Target, a thioredoxin family protein from Murdochiella: MMKRQTKIGILCLALLFALSACGKSPNPESSASESVSTVQESSASDSMASSESASQEESISDSTDESSEELTEEQKTYEKIIATYPAITMQDVNDAIESKKELLFYAGRVTCPYCVKFTPTMQQIVSDNALSLSALDTTRDPTFLDFADKHGIEYIPALIYIKDGEVRPVKMDDPYPRADVEESMKAVGVSLK

Starting design, an 82-residue minibinder: MSRRKRRRLRKYFVRGIIRYSGVILAKKDADYLFEWFLYNNFDDDDEVTEGDVDEFLEEFVREKKREYGEDGYKNYFYSFVQ

The predicted pose of the binder on its target:
């Protein structure tokens, strides 16, 4: 397939192995509640998102509730942490850029193990420094991907500082040592104590 | 391939993951897929181009769409771990 016969054979084996690695869905991790069920039935034409998000946790498709309960303990911790921050969309981010309003926000998703690993440290930093942080769920707002591409944001978890209409991504790498994250936040102008 | 060229190709590949799949990954997952791409398709002395990246990612995503459907293939990428 590519350039050599062994590559063709290896590609086929790798595809089969990748299928096997996905295996069964005994832990139907993200599949239960991802975009399929979050986009409601569209039977209602006028429902505005803000009030609906509060009731949406129980949309009755029933899968939503079950998928919540199938999260790992670390994923449940992630959900609890993220729920403490205002949920935002790219409209909120774009509004902050256009109005030159300051905004610090996190972007990620519960199905990303590195997001789950990072956010307890993020919570400590935010709390200890009395920061105002907002959270964007990358599975619920796909327009984040265009923004990420435009601003060279290649990975999640992402922490982004909007100041004076400028987009300032915070450089972070696994395993997200608190001191390194704080240093990178200072480097983009976030005030830490 | 030189370290500088490999670094540029990795950036192109990682942005390509977003372009073709519509999903943004963690760094280690994206890097793993990039290394897998290189290991399984090229020898050390092969010249690897951005066109090779596009061809691979387009086919890889097409395979996942065939396997999981247009409505489900993103779940593979959402749960992608090394």
């Amino acid at each position: 397939m590519m350039k050599r016969q062994t590559k063709i054979g290896i590609l086929c084996l790798a595809l089969l192995f990748a299928l096997s690695a996905c295996g069964k869905s005994p832990n139907p991790e993200s599949s239960a509640s991802e975009s399929v069920s979050t986009v409601q039935e569209s039977s209602a034409s006028d429902s505005m998102a803000s009030s609906e998000s509060a009731s949406q946790e129980e949309s009755i498709s029933d899968s939503t509730d079950e998928s919540s309960e199938e999260l790992t303990e670390e994923q449940k911790t992630y959900e609890k942490i993220i729920a403490t921050y205002p949920a935002i969309t790219m409209q909120d981010v774009n509004d902050a850029i256009e109005s030159k309003k300051e905004l610090l926000f996190y972007a990620g998703r519960v199905t990303c193990p590195y997001c789950v690993k990072f956010t307890p440290t993020m919570q400590q930093i935010v709390s200890d420094n009395a920061l105002s942080l907002s959270a964007l769920d990358t599975t619920r707002d796909p327009t984040f991907l265009d923004f990420a591409d435009k601003h060279g944001i290649e990975y999640i978890p992402a922490l982004i500082y909007i100041k004076d209409g400028e987009v300032r991504p915070v450089k972070m790498d696994d395993p997200y040592p608190r001191a390194d994250v704080e240093e990178s936040m200072k480097a983009v102008g976030v005030s830490l104590k | 391939m030189s370290r500088r060229k490999r670094r540029r190709l990795r950036k192109y590949f990682v942005r390509g993951i977003i372009r073709y799949s519509g999903v943004i990954l963690a760094k280690k997952d994206a890097d793993y897929l990039f290394e897998w791409f290189l290991y399984n398709n090229f020898d050390d002395d092969d010249e690897v181009t951005e066109g090779d990246v596009d061809e691979f990612l387009e086919e890889f995503v097409r395979e996942k769409k065939r396997e999981y459907g247009e409505d489900g293939y993103k779940n593979y990428f959402y749960s992608f771990v090394q």

The site lay around the target's C112-P113-Y114 segment, taking in R109, T139, the helix bearing L145 and D149, and the E154-Y155-I156 loop. The binder's first helix rested against L145, E154 and Y155. Its next loop made backbone hydrogen bonds to R109 and I156, its second helix met Y114 and Y155, and its tail reached T139 and P113. All structures and changes in binding described here were computed, not measured.

## Step 1: W36Y

W36Y was predicted to stabilize the complex and entered the working design. In the binder's second helix, W36 had no lasting target contact, and tyrosine only grazed the target's L16 as the pose shifted. So faint a contact hardly explained the gain.

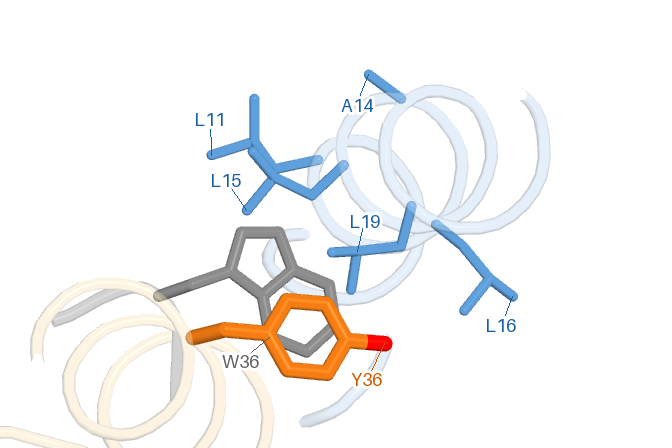
W36Y near target L11, L16 and L19, with the old side chain in gray, the new in orange and target residues in blue. Only one of the repeated predictions is pictured each time, with dashes for its possible hydrogen bonds; a bond that most other predictions lack is treated as absent in the text.

## Step 2: I24L/Y76W

I24L/Y76W ranked worse than the working design. Leucine kept the binder loop's backbone hydrogen bond to target R109, but gave up T138 and Y155 while reaching F144. Position 76, in the fourth helix, stayed clear of the target. Isoleucine's branching near the backbone may have fitted this pocket better, though the edits were not separated.

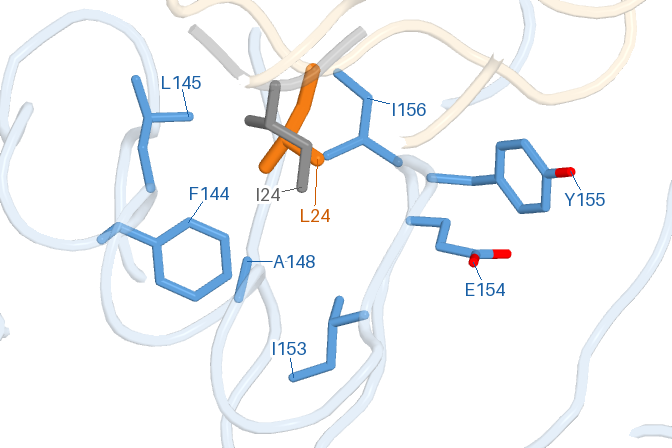
I24L among target F144, L145, E154, Y155 and I156.

## Step 3: I18M

With I18M the binder was predicted to bind more tightly, and the edit was kept. In the first helix, isoleucine had touched target L145 and E154, whereas methionine touched only L145. A flexible, unbranched nonpolar chain may have settled better against that leucine.

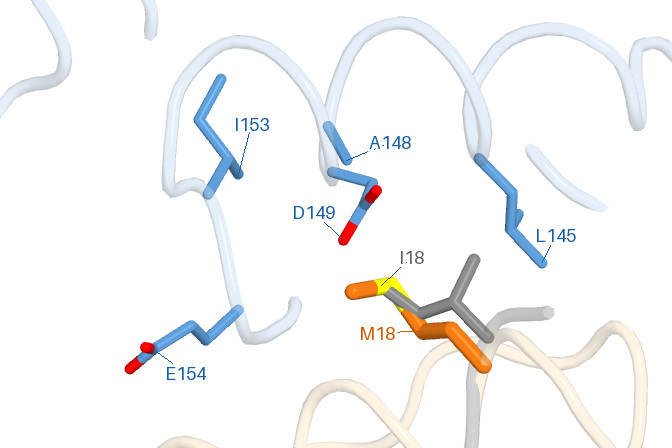
I18M beside target L145, D149 and E154.

## Step 4: D52T

D52T scored below the working design. Neither residue at this position in the binder's third helix held a target contact. The pose moved, but the contacts offered no explanation.

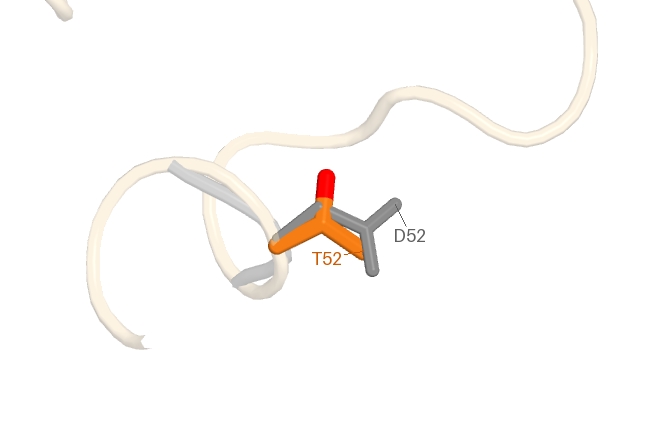
D52T, with the old binder laid onto the new pose and no target residue close enough to draw.

## Step 5: K28Y

K28Y was predicted to weaken binding. Lysine, in the binder's second helix, had lain against target Y114 and D174, and tyrosine retained only Y114. A positive side chain plausibly suited the nearby aspartate better than an aromatic ring did.

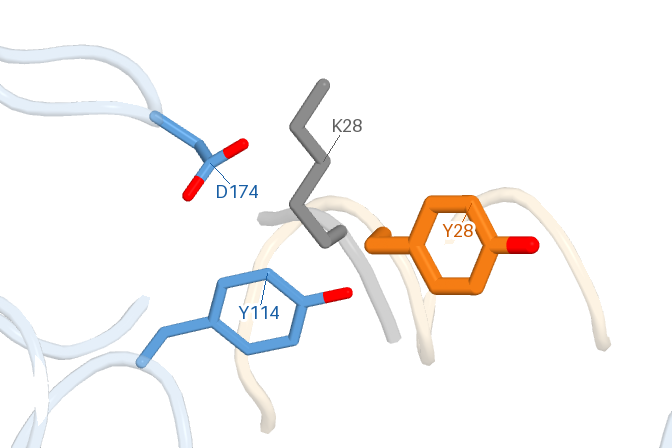
K28Y beside target Y114 and D174.

## Step 6: M18E/Y76R

M18E/Y76R ranked far worse, and no reliable pose emerged. Binder M18 had rested on target L145, while Y76 had only brushed L19. A carboxylate beside a leucine and near the acidic D149 and E154 was the likelier problem, although Y76R could have contributed.

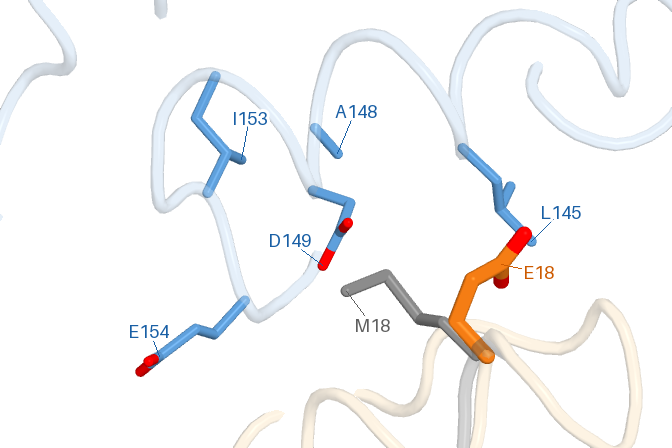
M18E, laid onto the earlier design's pose, near target L145, D149 and E154.

## Step 7: V53A/Y78E

V53A/Y78E scored above the working design, and both edits were carried forward. Position 53, in the third helix, was away from the target throughout. In the fourth, E78 preserved tyrosine's packing on target R109 and T139 and its backbone hydrogen bond to T111, adding a backbone hydrogen bond to R109 and a hydrogen bond to T139. Binder M18 also reached D149. Glutamate probably suited this polar, arginine-bearing patch, but its share of the gain was not isolated.

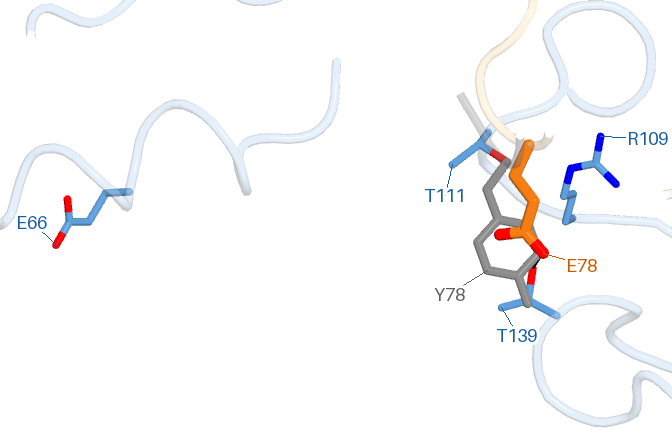
Y78E with target R109, T111 and T139.

## Step 8: G72N

G72N left the ranking essentially unchanged and was not kept. Neither glycine nor asparagine in the binder's fourth helix engaged the target steadily.

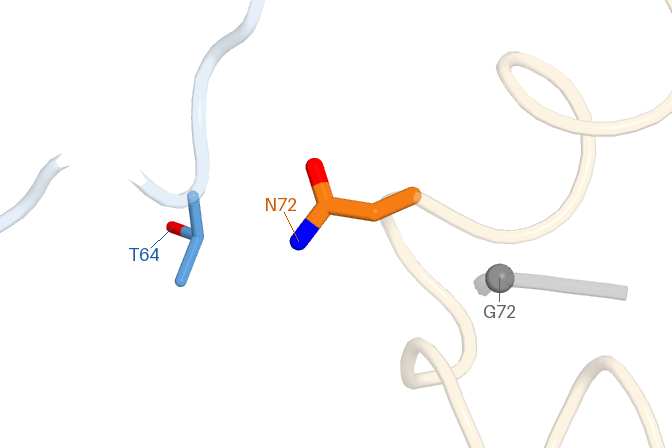
G72N near target T64.

## Step 9: K11L/E59I

K11L/E59I was predicted to destabilize the complex greatly. In the binder's first helix, K11 had leaned on target E154, which leucine scarcely reached. Binder R15 formed a salt bridge with E154 but lost its hydrogen bond to the D149 backbone. Removing a positive charge from this acidic edge may have been costly, though E59I, out of contact in the third helix, could have disturbed the fold.

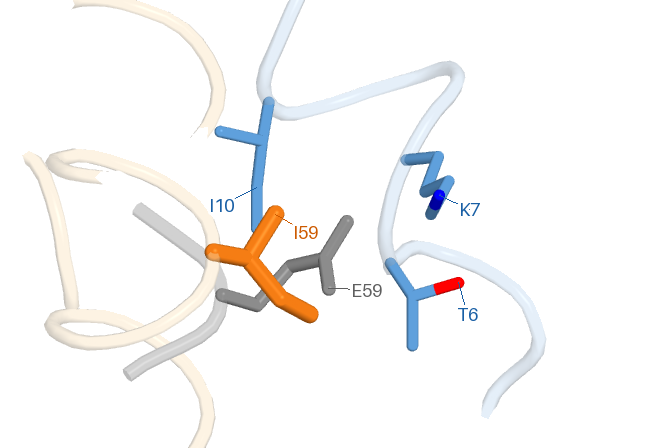
E59I near target T6, K7 and I10.

## Step 10: V23W

V23W ranked worse. Valine in the binder's loop had lightly touched target R109 and L145, and tryptophan pressed against R109. Binder E78 lost its hydrogen bonds to R109, T111 and T139, suggesting that the large ring had disrupted that network. New salt bridges, from binder K11 to E154 and E78 to R109, evidently did not compensate.

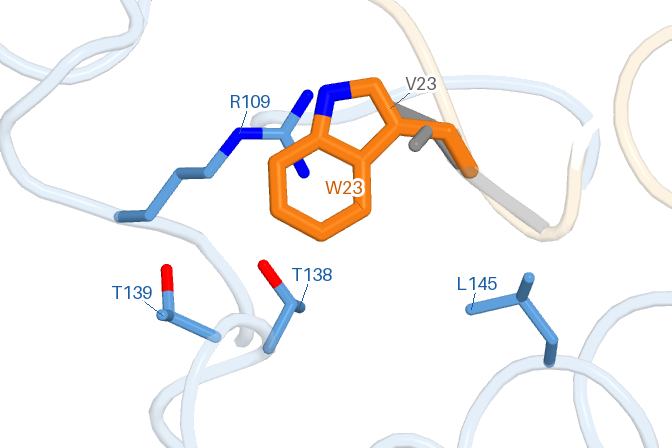
V23W near target R109, T139 and L145, with the old binder laid onto the new pose.

## Step 11: F60Y

F60Y scored about level with the working design and was set aside. The added hydroxyl gave this residue in the binder's third helix no stable target contact, and phenylalanine had had none.

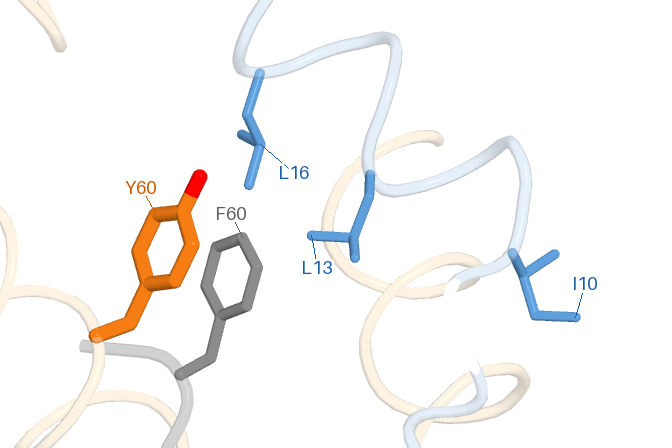
F60Y near target I10, L13 and L16.

## Step 12: F60Y/F80I

The pair F60Y/F80I was predicted to bind far more weakly. Y60 again stayed off the target, and the tail lost a glancing contact between binder F80 and target F17. Binder E78 let go of T139 and lost its backbone hydrogen bond to R109. Since F60Y alone had been neutral, F80I was implicated, at least in this pairing. The phenyl ring may have helped position the tail.

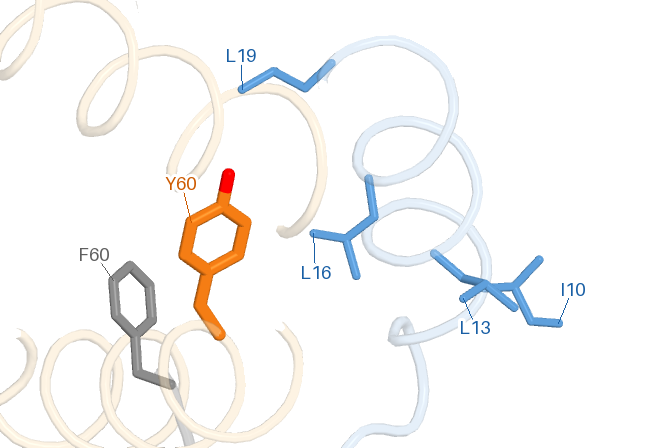
F60Y near target I10, L13, L16 and L19.

## Step 13: Y36N

Y36N ranked about the same, so tyrosine stayed. Binder Y36 had rested on target L13, and asparagine met L19 instead. An aromatic ring thus appeared unnecessary, and the gain in step 1 may have come from shedding tryptophan's bulk.

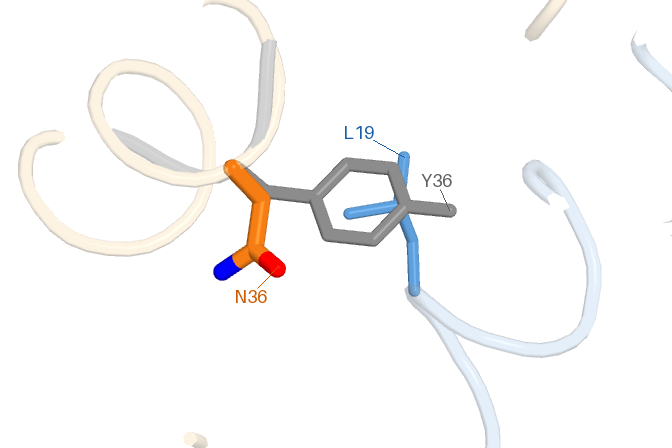
Y36N near target L19, with the old binder laid onto the new pose.

## Step 14: D31L

D31L was predicted to tighten binding and joined the working design. Both residues, in the binder's second helix, only skimmed target Y155, but binder K27 gained a salt bridge with D173 as the pose shifted. Removing a negative charge one helical turn away may have freed that lysine, and leucine may also have favored the helix.

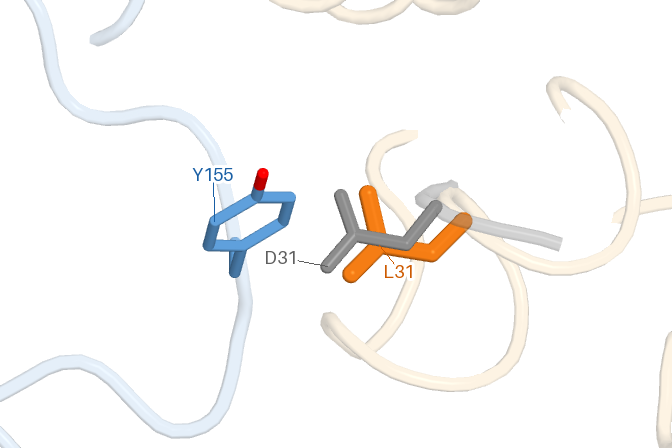
D31L beside target Y155.

## Step 15: A26S

A26S scored far below the working design. Both side chains lay against target Y114, so the contacts alone did not account for the drop. This binder loop residue sat near C112 and I156, where a hydroxyl may have been crowded or shielded from water without a partner.

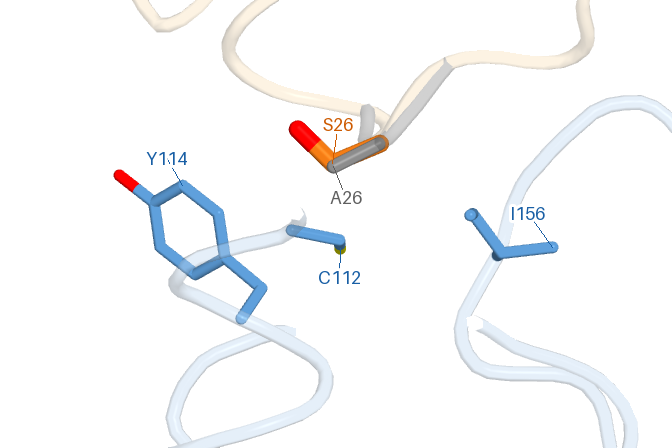
A26S near target C112, Y114 and I156, with the old binder laid onto the new pose.

## Step 16: M18I

The reversion M18I was predicted to destabilize the complex. Binder M18 had spanned target L145 and D149, while isoleucine reached only L145. This agreed with step 3, suggesting again that the longer, more flexible chain fitted better.

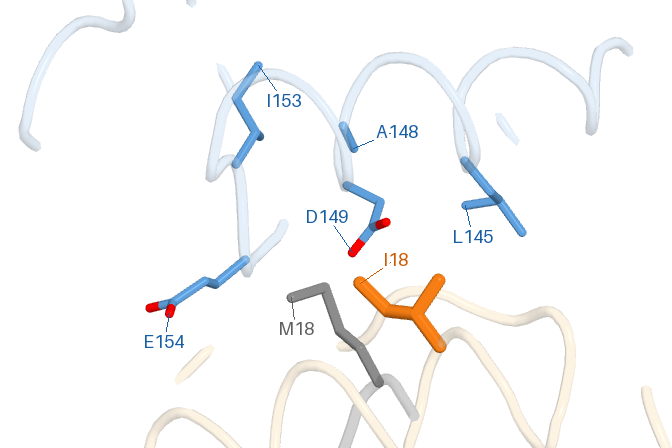
M18I beside target L145 and D149.

## Step 17: V23I/N40R

V23I/N40R ranked worse. Binder I23 leaned on target R109, and R40, in the second helix, lost asparagine's faint contacts with G9, L11 and C12. Binder Q82 reached P113, but E78 lost its packing on R109 and its backbone hydrogen bonds to R109 and T111. The resemblance to V23W suggested crowding at position 23, although N40R was not tested alone.

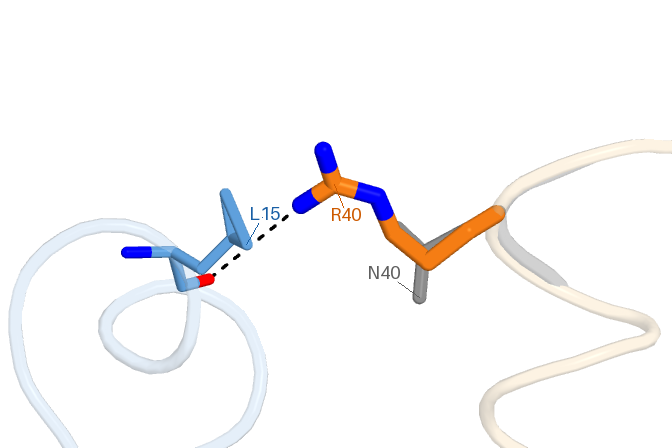
N40R near target L15, with the old binder laid onto the new pose.

## Step 18: A30W/D52E

A30W/D52E scored far below the working design and yielded no dependable pose. Binder A30, in the second helix, had sat against target Y155, and D52 against M1. Tryptophan probably could not fit where a methyl group had, but D52E might share the blame, since D52T had also ranked worse.

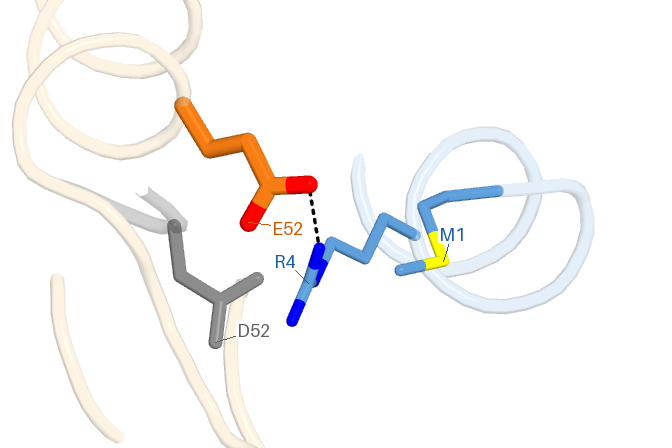
D52E near target M1 and R4.

## The final design

The best design came from step 14 and carried I18M/D31L/W36Y/V53A/Y78E. It ranked far better than the start, with a confidently predicted interface.

Final sequence: MSRRKRRRLRKYFVRGIMRYSGVILAKKDALYLFEYFLYNNFDDDDEVTEGDADEFLEEFVREKKREYGEDGYKNYFESFVQ

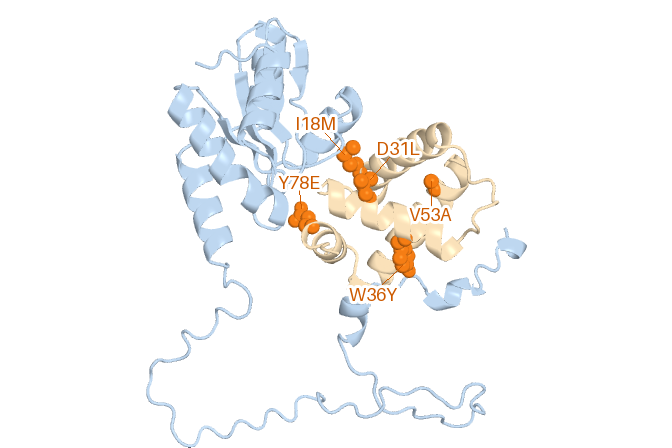
The final complex, with the target in pale blue, the binder in pale orange and side chains that differ from the start as orange spheres.

## What this target wants

The predictions favored a closely fitted binder loop, with I24 against target T138, L145 and E154 to I156, and backbone hydrogen bonds from I24 to R109 and from L25 to I156. Around it they favored small nonpolar residues at binder positions 23, 26 and 30, and methionine at 18 against L145. The best model also placed binder V14 on E154 and Y155, and V81 on P113.

At the edges, they favored positive binder residues (K11, R15, K27 and K28) near the target's acidic ones, leucine over aspartate at 31, and probably glutamate at 78 beside R109, T111 and T139, with F80 retained nearby. Position 36 accepted tyrosine or asparagine, and position 52 did best as aspartate.

They disfavored a hydroxyl at binder position 26, an aromatic ring at 28 and extra bulk at 23. Paired edits also cautioned, less certainly, against a negative charge at 18, bulk at 30 and leucine at 11 or 24.